The target was the phage tail assembly protein from Streptomyces sp. AV19.

Target sequence: MSVAIVVSCTDLMDEAQREYGAVSLVTRTGAEVRLTNLLMLSPDRMKTARVLLGAVSKGAASELDEVMPQLRDLLLLVADRPEDLAAEMDEWPIGMYVRVINLWQDGTQVPEAPRSDS

Starting minibinder sequence: DEEEDEDDEEFIIKFNVQLSLIVVKIKLKILNKEPVSELEREILRAYRRFRRRHPKGLSRKNRREIRRILRLMRRYLREQ

The two are predicted to dock like this:
């Protein structure tokens, strides 16, 4: 029997959070809000995210009013300080939502499931 | 004419929001080991290429380059 390697789960979690980095937003009031990487979402938040995004598929793709609440709710779900983010987002033009979500999701690399043409 | 410019801005914003949400949904399916269709794989590949070529997102200058993604997204939304 070899000697087992003992590691701290807290230390491993910290290492994972550095590798799958959050996006940090500094709000206009100086609050810092971290947007959690998809790879670091807890199982409960992952389940909630799937419910939120279920409605994306429904056929009202042409109505911005239906899409923006989903985007807002998604950002609030992944924020570590959702009340501060909500207050900040009340002043955002739509372009800010686009910029923030794209920055946030760019940090998540998932296994590619390619289709080979050759 | 001038109305077309304002409609273009709303279209560009709506396209960016919709694409981002669809991509997040597909990424979540992959992370949860759910089946991913070939259409969804095509969307994810097209999105990765789009973000690499246009890090600032869709603008009036690159609208032509999104035609394939737009067709993929419309198919996706119809099939849901």
């Amino acid at each position: 029997m070899s000697v087992a390697i003992v590691v701290s789960c807290t230390d491993l979690m910290d290492e994972a959070q550095r590798e799958y980095g959050a996006v940090s937003l500094v709000t206009r009031t100086g609050a810092e809000v971290r947007l959690t990487n998809l790879l670091m979402l807890s199982p409960d938040r992952m389940k909630t995210a799937r419910v939120l995004l279920g409605a994306v598929s429904k056929g009202a793709a042409s109505e911005l009013d239906e899409v923006m609440p989903q985007l807002r709710d998604l950002l609030l779900l992944v924020a570590d300080r959702p009340e501060d983010l909500a207050a900040e987002m009340d002043e955002w033009p739509i372009g800010m939502y686009v910029r923030v979500i794209n920055l946030w999701q760019d940090g998540t690399q998932v296994p590619e499931a390619p289709r080979s043409d050759s | 004419d001038e109305e077309e410019d304002e409609d273009d801005e709303e279209f560009i914003i709506k396209f960016n929001v919709q694409l981002s949400l669809i991509v997040v949904k597909i990424k979540l399916k992959i992370l949860n080991k759910e089946p991913v269709s070939e259409l969804e794989r095509e969307i994810l590949r097209a999105y990765r290429r789009f973000r690499r070529r246009h890090p600032k997102g869709l603008s009036r200058k690159n609208r032509r380059e999104i035609r394939r993604i737009l067709r993929l997204m419309r198919r996706y939304l119809r099939e849901q």

All structures were computer models, and every effect on binding was predicted from them rather than measured.

## Step 1: Lys25Val

Lys25Val, in the binder's first helix, left predicted binding about the same. Lysine had rested against target Leu53 and hydrogen-bonded to target Ser57. Valine kept the first contact and lost the second, and a few packing contacts elsewhere also disappeared. The hydrogen bond therefore seemed dispensable, but with nothing gained, the starting sequence remained the working design.

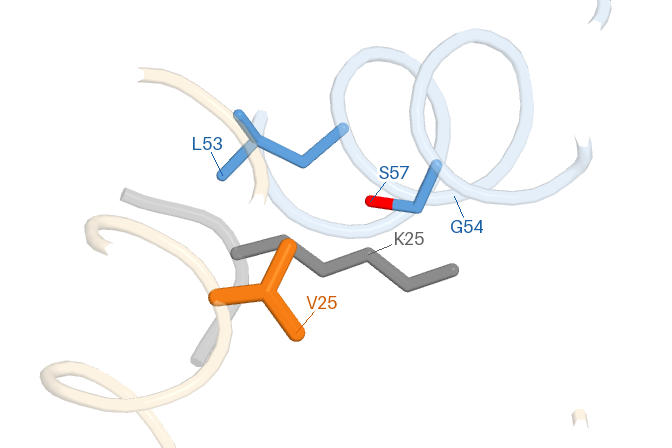
Lys25Val near target Leu53 and Ser57, with the old side chain in gray, the new one in orange and target residues in blue. Throughout, dashed lines are the polar contacts of just the one model drawn; the text follows the consensus of the predictions, so the two can differ.

## Step 2: Lys14Asn

With Lys14Asn, earlier in the same helix, the binder was predicted to bind about as tightly as before. Asparagine lost lysine's contact with target Ser62, including a hydrogen bond to its backbone. It stayed against target Leu64, which binder Val17 now also reached, perhaps offsetting the loss. The mutation was not kept.

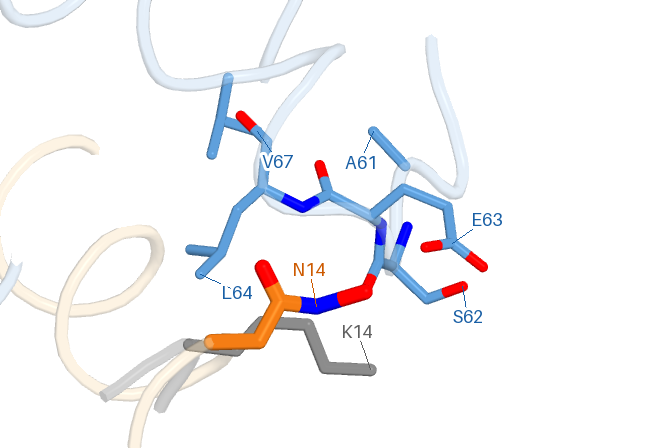
Lys14Asn beside target Ser62, Leu64 and Val67.

## Step 3: Arg51Trp

In the second helix, Arg51Trp made no appreciable difference to predicted binding. Tryptophan still lay against target Asn102 but could not replace arginine's salt bridge to target Asp106, while the binder's first helix gained some contacts and lost others. The salt bridge was apparently not essential, at least with a large side chain in its place. Arg51 stayed.

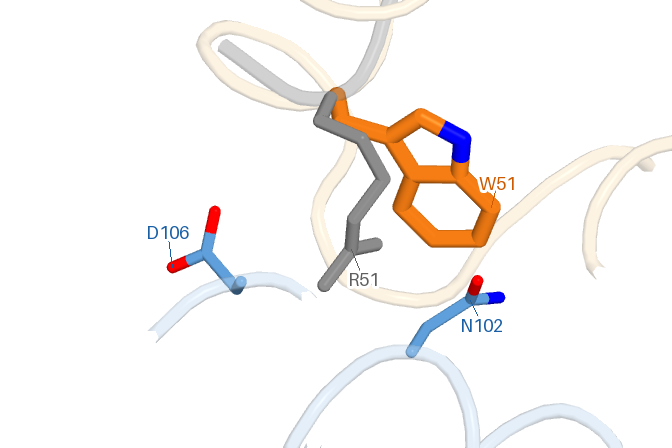
Arg51Trp next to target Asn102 and Asp106.

## Step 4: Gln80Tyr

Gln80Tyr changed the binder's last residue, and predicted binding was essentially unaltered. Glutamine had touched target Ser57, whereas tyrosine found no consistent partner, suggesting that this chain end contributed little. The mutation was set aside.

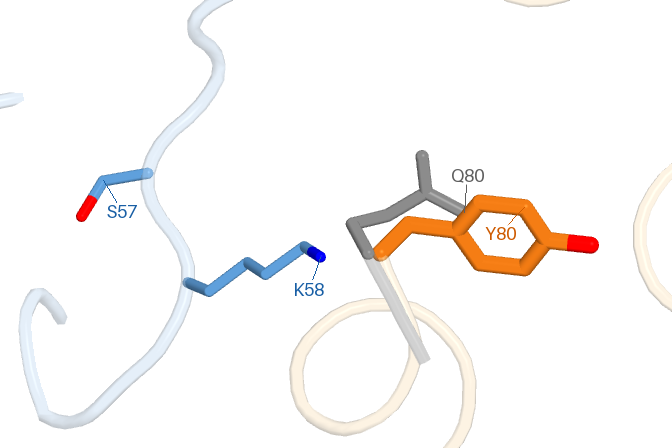
Gln80Tyr with target Ser57 and Lys58.

## Step 5: Leu31Ile

The variant carrying Leu31Ile, near the end of the first helix, was predicted to bind more tightly. Both side chains sat against a hydrophobic patch formed by target Leu38, Leu39 and Val110, so the contacts alone did not explain the gain. Isoleucine branches closer to the backbone and may have fitted the patch more snugly. Ile31 entered the working design.

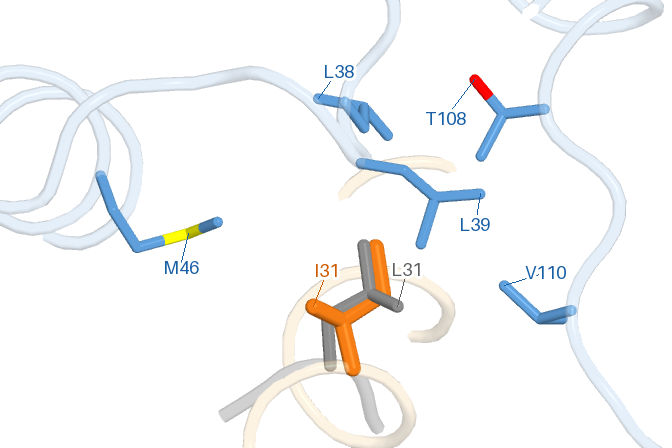
Leu31Ile among target Leu38, Leu39 and Val110.

## Step 6: Ile13Glu

Ile13Glu put a charge early in the first helix, with little change in predicted binding. Glutamate lay against target Ile94 as isoleucine had. Its methylene groups may have supplied that contact while the carboxylate stayed in water, as a partly exposed site would allow. It was not carried forward.

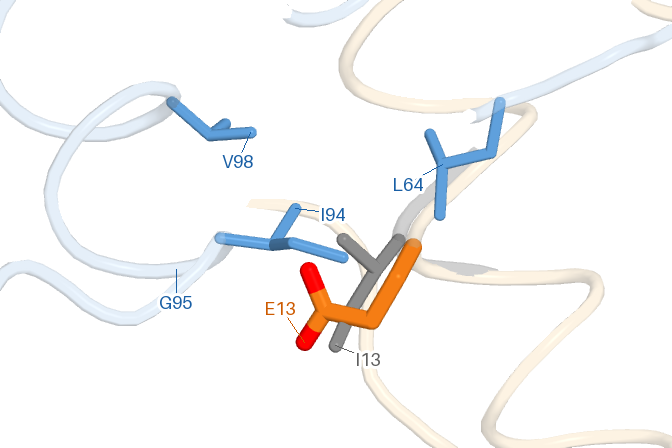
Ile13Glu near target Ile94, Gly95 and Val98.

## Step 7: Leu44Gln

After Leu44Gln, in the second helix, the binder was predicted to bind far more weakly. Leu44 had made no consistent contact with the target, yet the variant could not be placed reliably in the complex. No direct contact explained this. One possibility was that leucine helped hold the binder's own helices together, and that polar glutamine disturbed the fold. The working design kept Leu44.

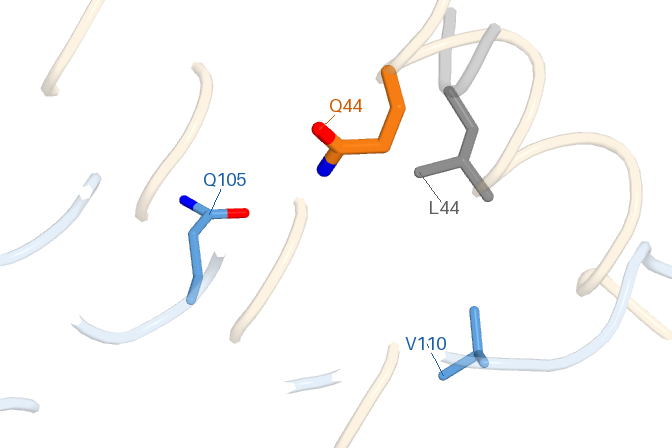
Leu44Gln, overlaid on the working design's pose, with target Gln105 and Val110.

## Step 8: Ser20Asp and Lys27Glu

Ser20Asp and Lys27Glu together made the first helix more acidic, and predicted binding became much weaker. Binder Ser20 had touched target Ile101 and formed hydrogen bonds with Asn102 and Gln105. Binder Lys27 had hydrogen-bonded to the target backbone at Gln105 and Thr108 and rested on Val110.

The variant had no trustworthy binding position, so its contacts were unknown. Carboxylates cannot donate hydrogen bonds as serine and lysine do, and might also have been repelled by target Asp106. The two effects could not be separated, and both mutations were discarded.

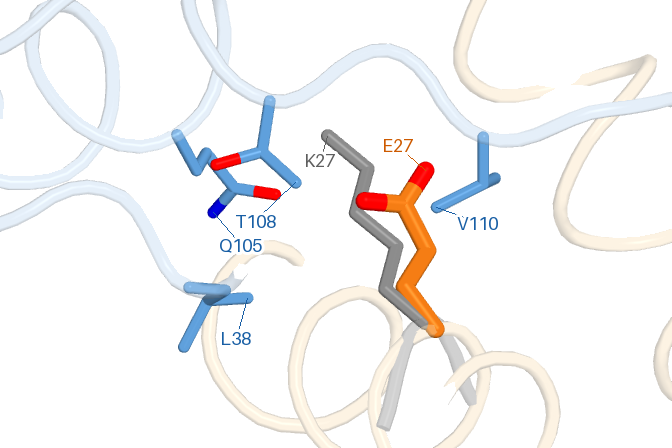
Lys27Glu, overlaid on the working design's pose, with target Gln105, Thr108 and Val110.

## Step 9: Ile13Leu

Ile13Leu, back near the start of the first helix, gave a binder predicted to bind more tightly. Leucine retained the contact with target Ile94, and farther along, binder Lys27 gained one with target Leu38. Because glutamate had matched isoleucine here, hydrophobicity alone was an unlikely explanation. Leucine's shape, or its greater preference for helices compared with isoleucine, may have helped. Leu13 joined Ile31 in the working design.

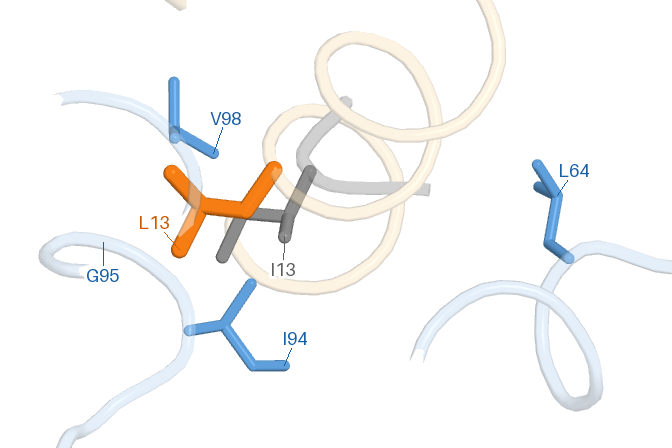
Ile13Leu beside target Ile94, Gly95 and Val98.

## Step 10: Glu38Asp and Tyr47Glu

Pairing Glu38Asp with Tyr47Glu in the second helix weakened predicted binding. Asp38 formed a salt bridge with target Arg115, which Glu38 had only grazed. Glu47 kept a hydrogen bond to target Gln105, but lost tyrosine's packing against that residue and its hydrogen bond to target Asn102. Binder Ser20, Val23 and Arg51 also lost contacts with this part of the target.

Losing the aromatic ring plausibly outweighed the new salt bridge, although neither mutation was tested alone. Neither was kept.

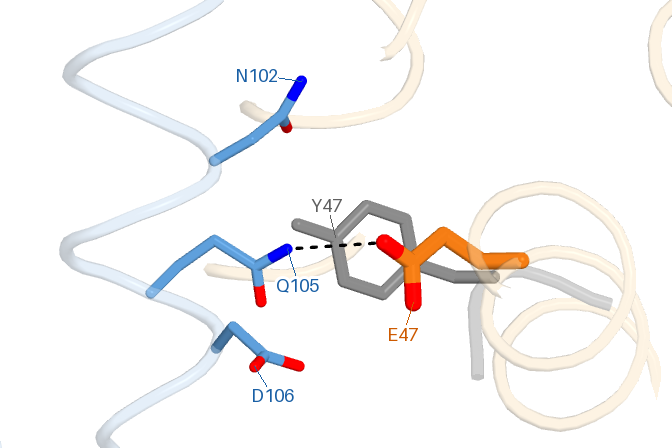
Tyr47Glu near target Asn102, Gln105 and Asp106.

## Step 11: Leu13Phe and Tyr76Ser

Leu13Phe in the first helix came with Tyr76Ser in the third, and the variant was predicted to bind more weakly. Phenylalanine reached target Gly95 as well as Ile94, while serine lost tyrosine's marginal contact with target Ser57. The new ring may have fitted poorly despite its wider reach, or removing tyrosine may have loosened the binder itself. The working design was left unchanged.

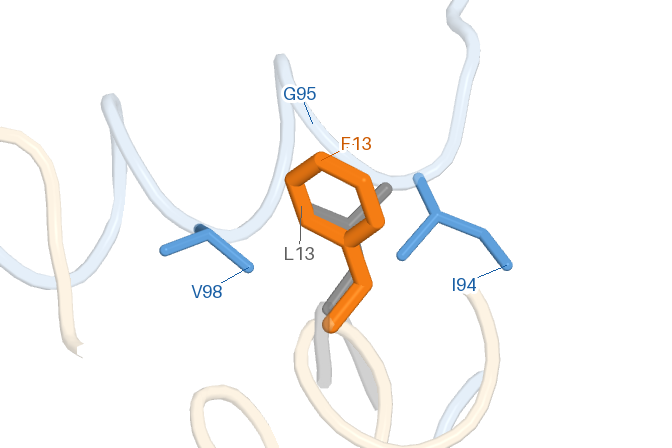
Leu13Phe with target Ile94, Gly95 and Val98.

## Step 12: Ser20Tyr

Weaker binding was predicted for Ser20Tyr, in the middle of the first helix. Tyrosine spread across target Val98, Ile101 and Asn102, but the hydrogen bonds to Asn102 and Gln105 disappeared. Contacts elsewhere shifted too: binder Val17 reached target Ile94, for example, while binder Val24 lost target Leu74. The site seemed to suit a small, uncharged polar residue, a reading also consistent with the earlier aspartate variant. Ser20 was retained.

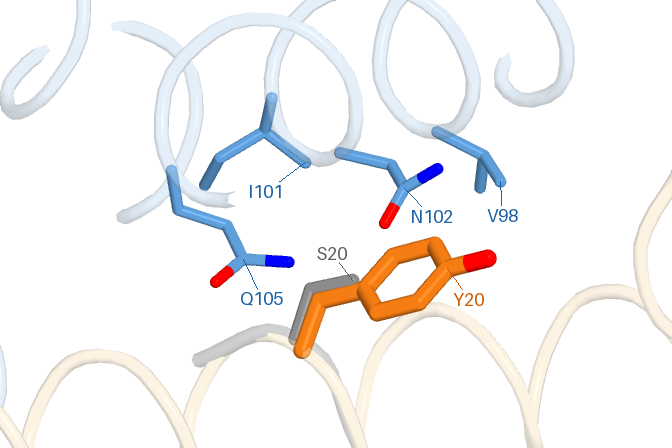
Ser20Tyr alongside target Val98, Ile101, Asn102 and Gln105.

## Step 13: Val24Ile and Phe50Asn

With Val24Ile in the first helix and Phe50Asn in the second, the binder was predicted to bind more weakly. Val24 had nestled among target Leu38, Leu53, Leu74, Trp104 and Gln105, and isoleucine exchanged the Leu38 contact for one with Ile101. Phe50 had merely brushed target Asn102, and asparagine had no regular partner. An extra methyl group could have crowded the pocket, or losing phenylalanine could have weakened the binder's internal packing. Both mutations were dropped.

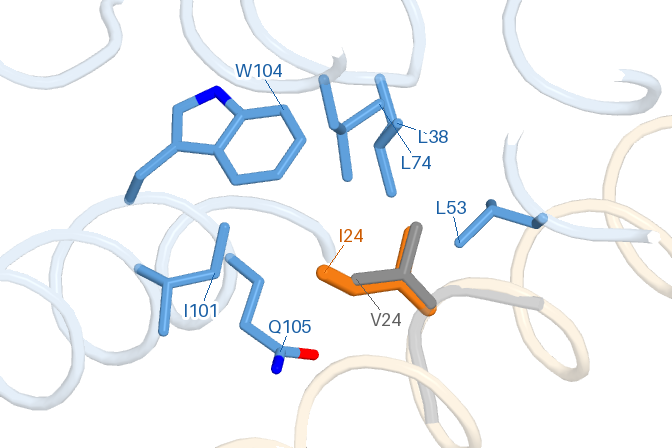
Val24Ile among target Leu38, Leu53, Leu74, Ile101, Trp104 and Gln105.

## Step 14: Gln18Leu and Leu28Ile

Gln18Leu and Leu28Ile, both in the first helix, produced a design predicted to bind more tightly. Leu18 met target Leu64 and Val67 as glutamine had, but offered those nonpolar residues a better chemical match. Ile28 kept target Leu38, Met46 and Arg50 while giving up Ala49 and Leu53. Binder Leu21 picked up target Leu53, and binder Val24 and Lys27 lost target Leu38.

Removing an amide from a hydrophobic surface was a plausible source of the gain, but a better fit at position 28 could also have contributed. Both mutations were carried into the working design.

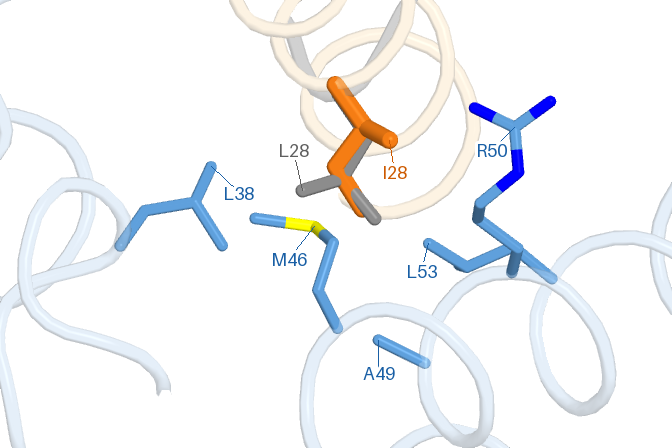
Leu28Ile with target Leu38, Met46, Ala49, Arg50 and Leu53.

## Step 15: Phe11Met and Arg51Met

Phe11Met and Arg51Met, in the first and second helices, led to weaker predicted binding. Met11 lost phenylalanine's contact with target Leu64. Met51 stayed against target Asn102 without the salt bridge to Asp106, and binder Ser20 and Arg41 lost hydrogen bonds to target Gln105 and Pro114, respectively.

Tryptophan had given up the same salt bridge without a penalty, so that loss alone was an unconvincing cause. Removing Phe11, or having less bulk at position 51, may have mattered more. The pair was rejected.

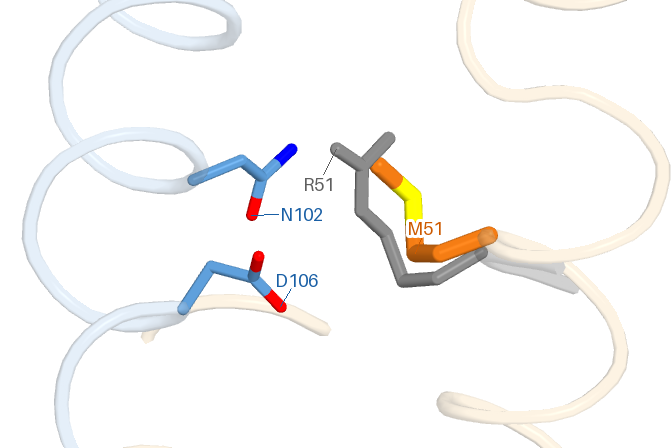
Arg51Met next to target Asn102 and Asp106.

## Step 16: Leu21Phe and Lys25Gly

The variant with Leu21Phe and Lys25Gly, one turn apart in the first helix, was predicted to bind more weakly. Phenylalanine kept leucine's contacts with target Leu53, Val56 and Leu71 and extended to Val67, Gln70 and Leu74, while binder Val17 lost target Val67. Glycine scarcely reached target Leu53 and lacked the hydrogen bond to Ser57.

Valine had done without that bond, so likelier causes were reduced packing at position 25, glycine's tendency to destabilize helices, or crowding by the ring. Neither mutation was adopted.

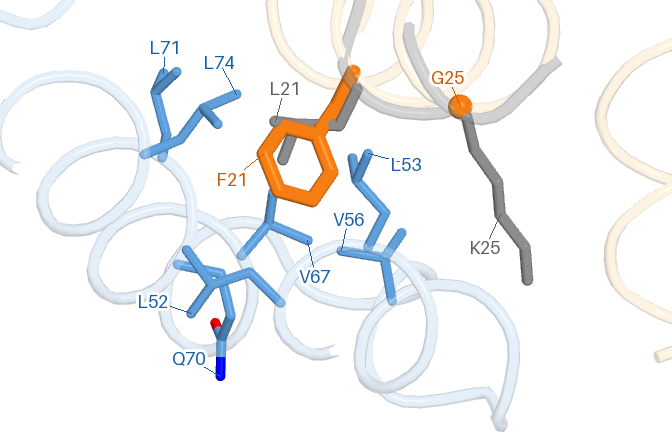
Leu21Phe and Lys25Gly near target Leu53, Val56, Val67, Gln70, Leu71 and Leu74.

## The resulting design

The best design was the one from step 14, carrying Ile13Leu, Gln18Leu, Leu28Ile and Leu31Ile. It was predicted to bind far more tightly than the starting minibinder, and its interface was modelled with confidence.

Final sequence: DEEEDEDDEEFILKFNVLLSLIVVKIKIKIINKEPVSELEREILRAYRRFRRRHPKGLSRKNRREIRRILRLMRRYLREQ

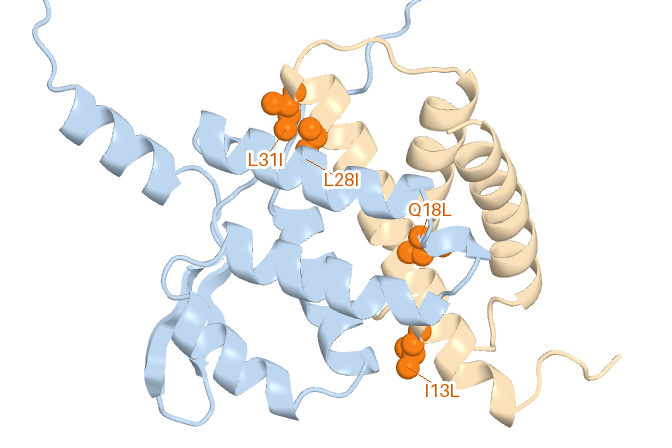
The whole final complex, with the target in pale blue, the binder in pale orange and side chains that differ from the start as orange spheres.

## What the predictions favored

The predictions favored a first helix that presented aliphatic side chains along the target's hydrophobic surface. At one end, binder Leu13 covered target Ile94, Gly95 and Val98, while binder Leu18 met target Leu64 and Val67. In the middle, binder Val17, Leu21 and Val24 filled a region lined by target Leu53, Leu71 and Trp104. At the other end, binder Ile28 and Ile31 lay around target Leu38. Every retained mutation introduced leucine or isoleucine, suggesting that shape mattered more than added size.

Among polar contacts, the favored design kept a small hydroxyl-bearing Ser20 and an aromatic Tyr47 by target Asn102 and Gln105, with binder Lys27 donating a hydrogen bond to the target backbone. Binder positions 14, 25, 51 and 80 each tolerated a substitution without benefiting from it.

The predictions argued most directly against a bulky ring at binder position 20 and a polar replacement for Leu44, even though that leucine had no regular target partner. From paired mutations, and so less certainly, they also disfavored acids at binder positions 20, 27 and 47, larger side chains at 13, 21 and 24, glycine at 25, and removal of the aromatic residues at 11, 50 and 76.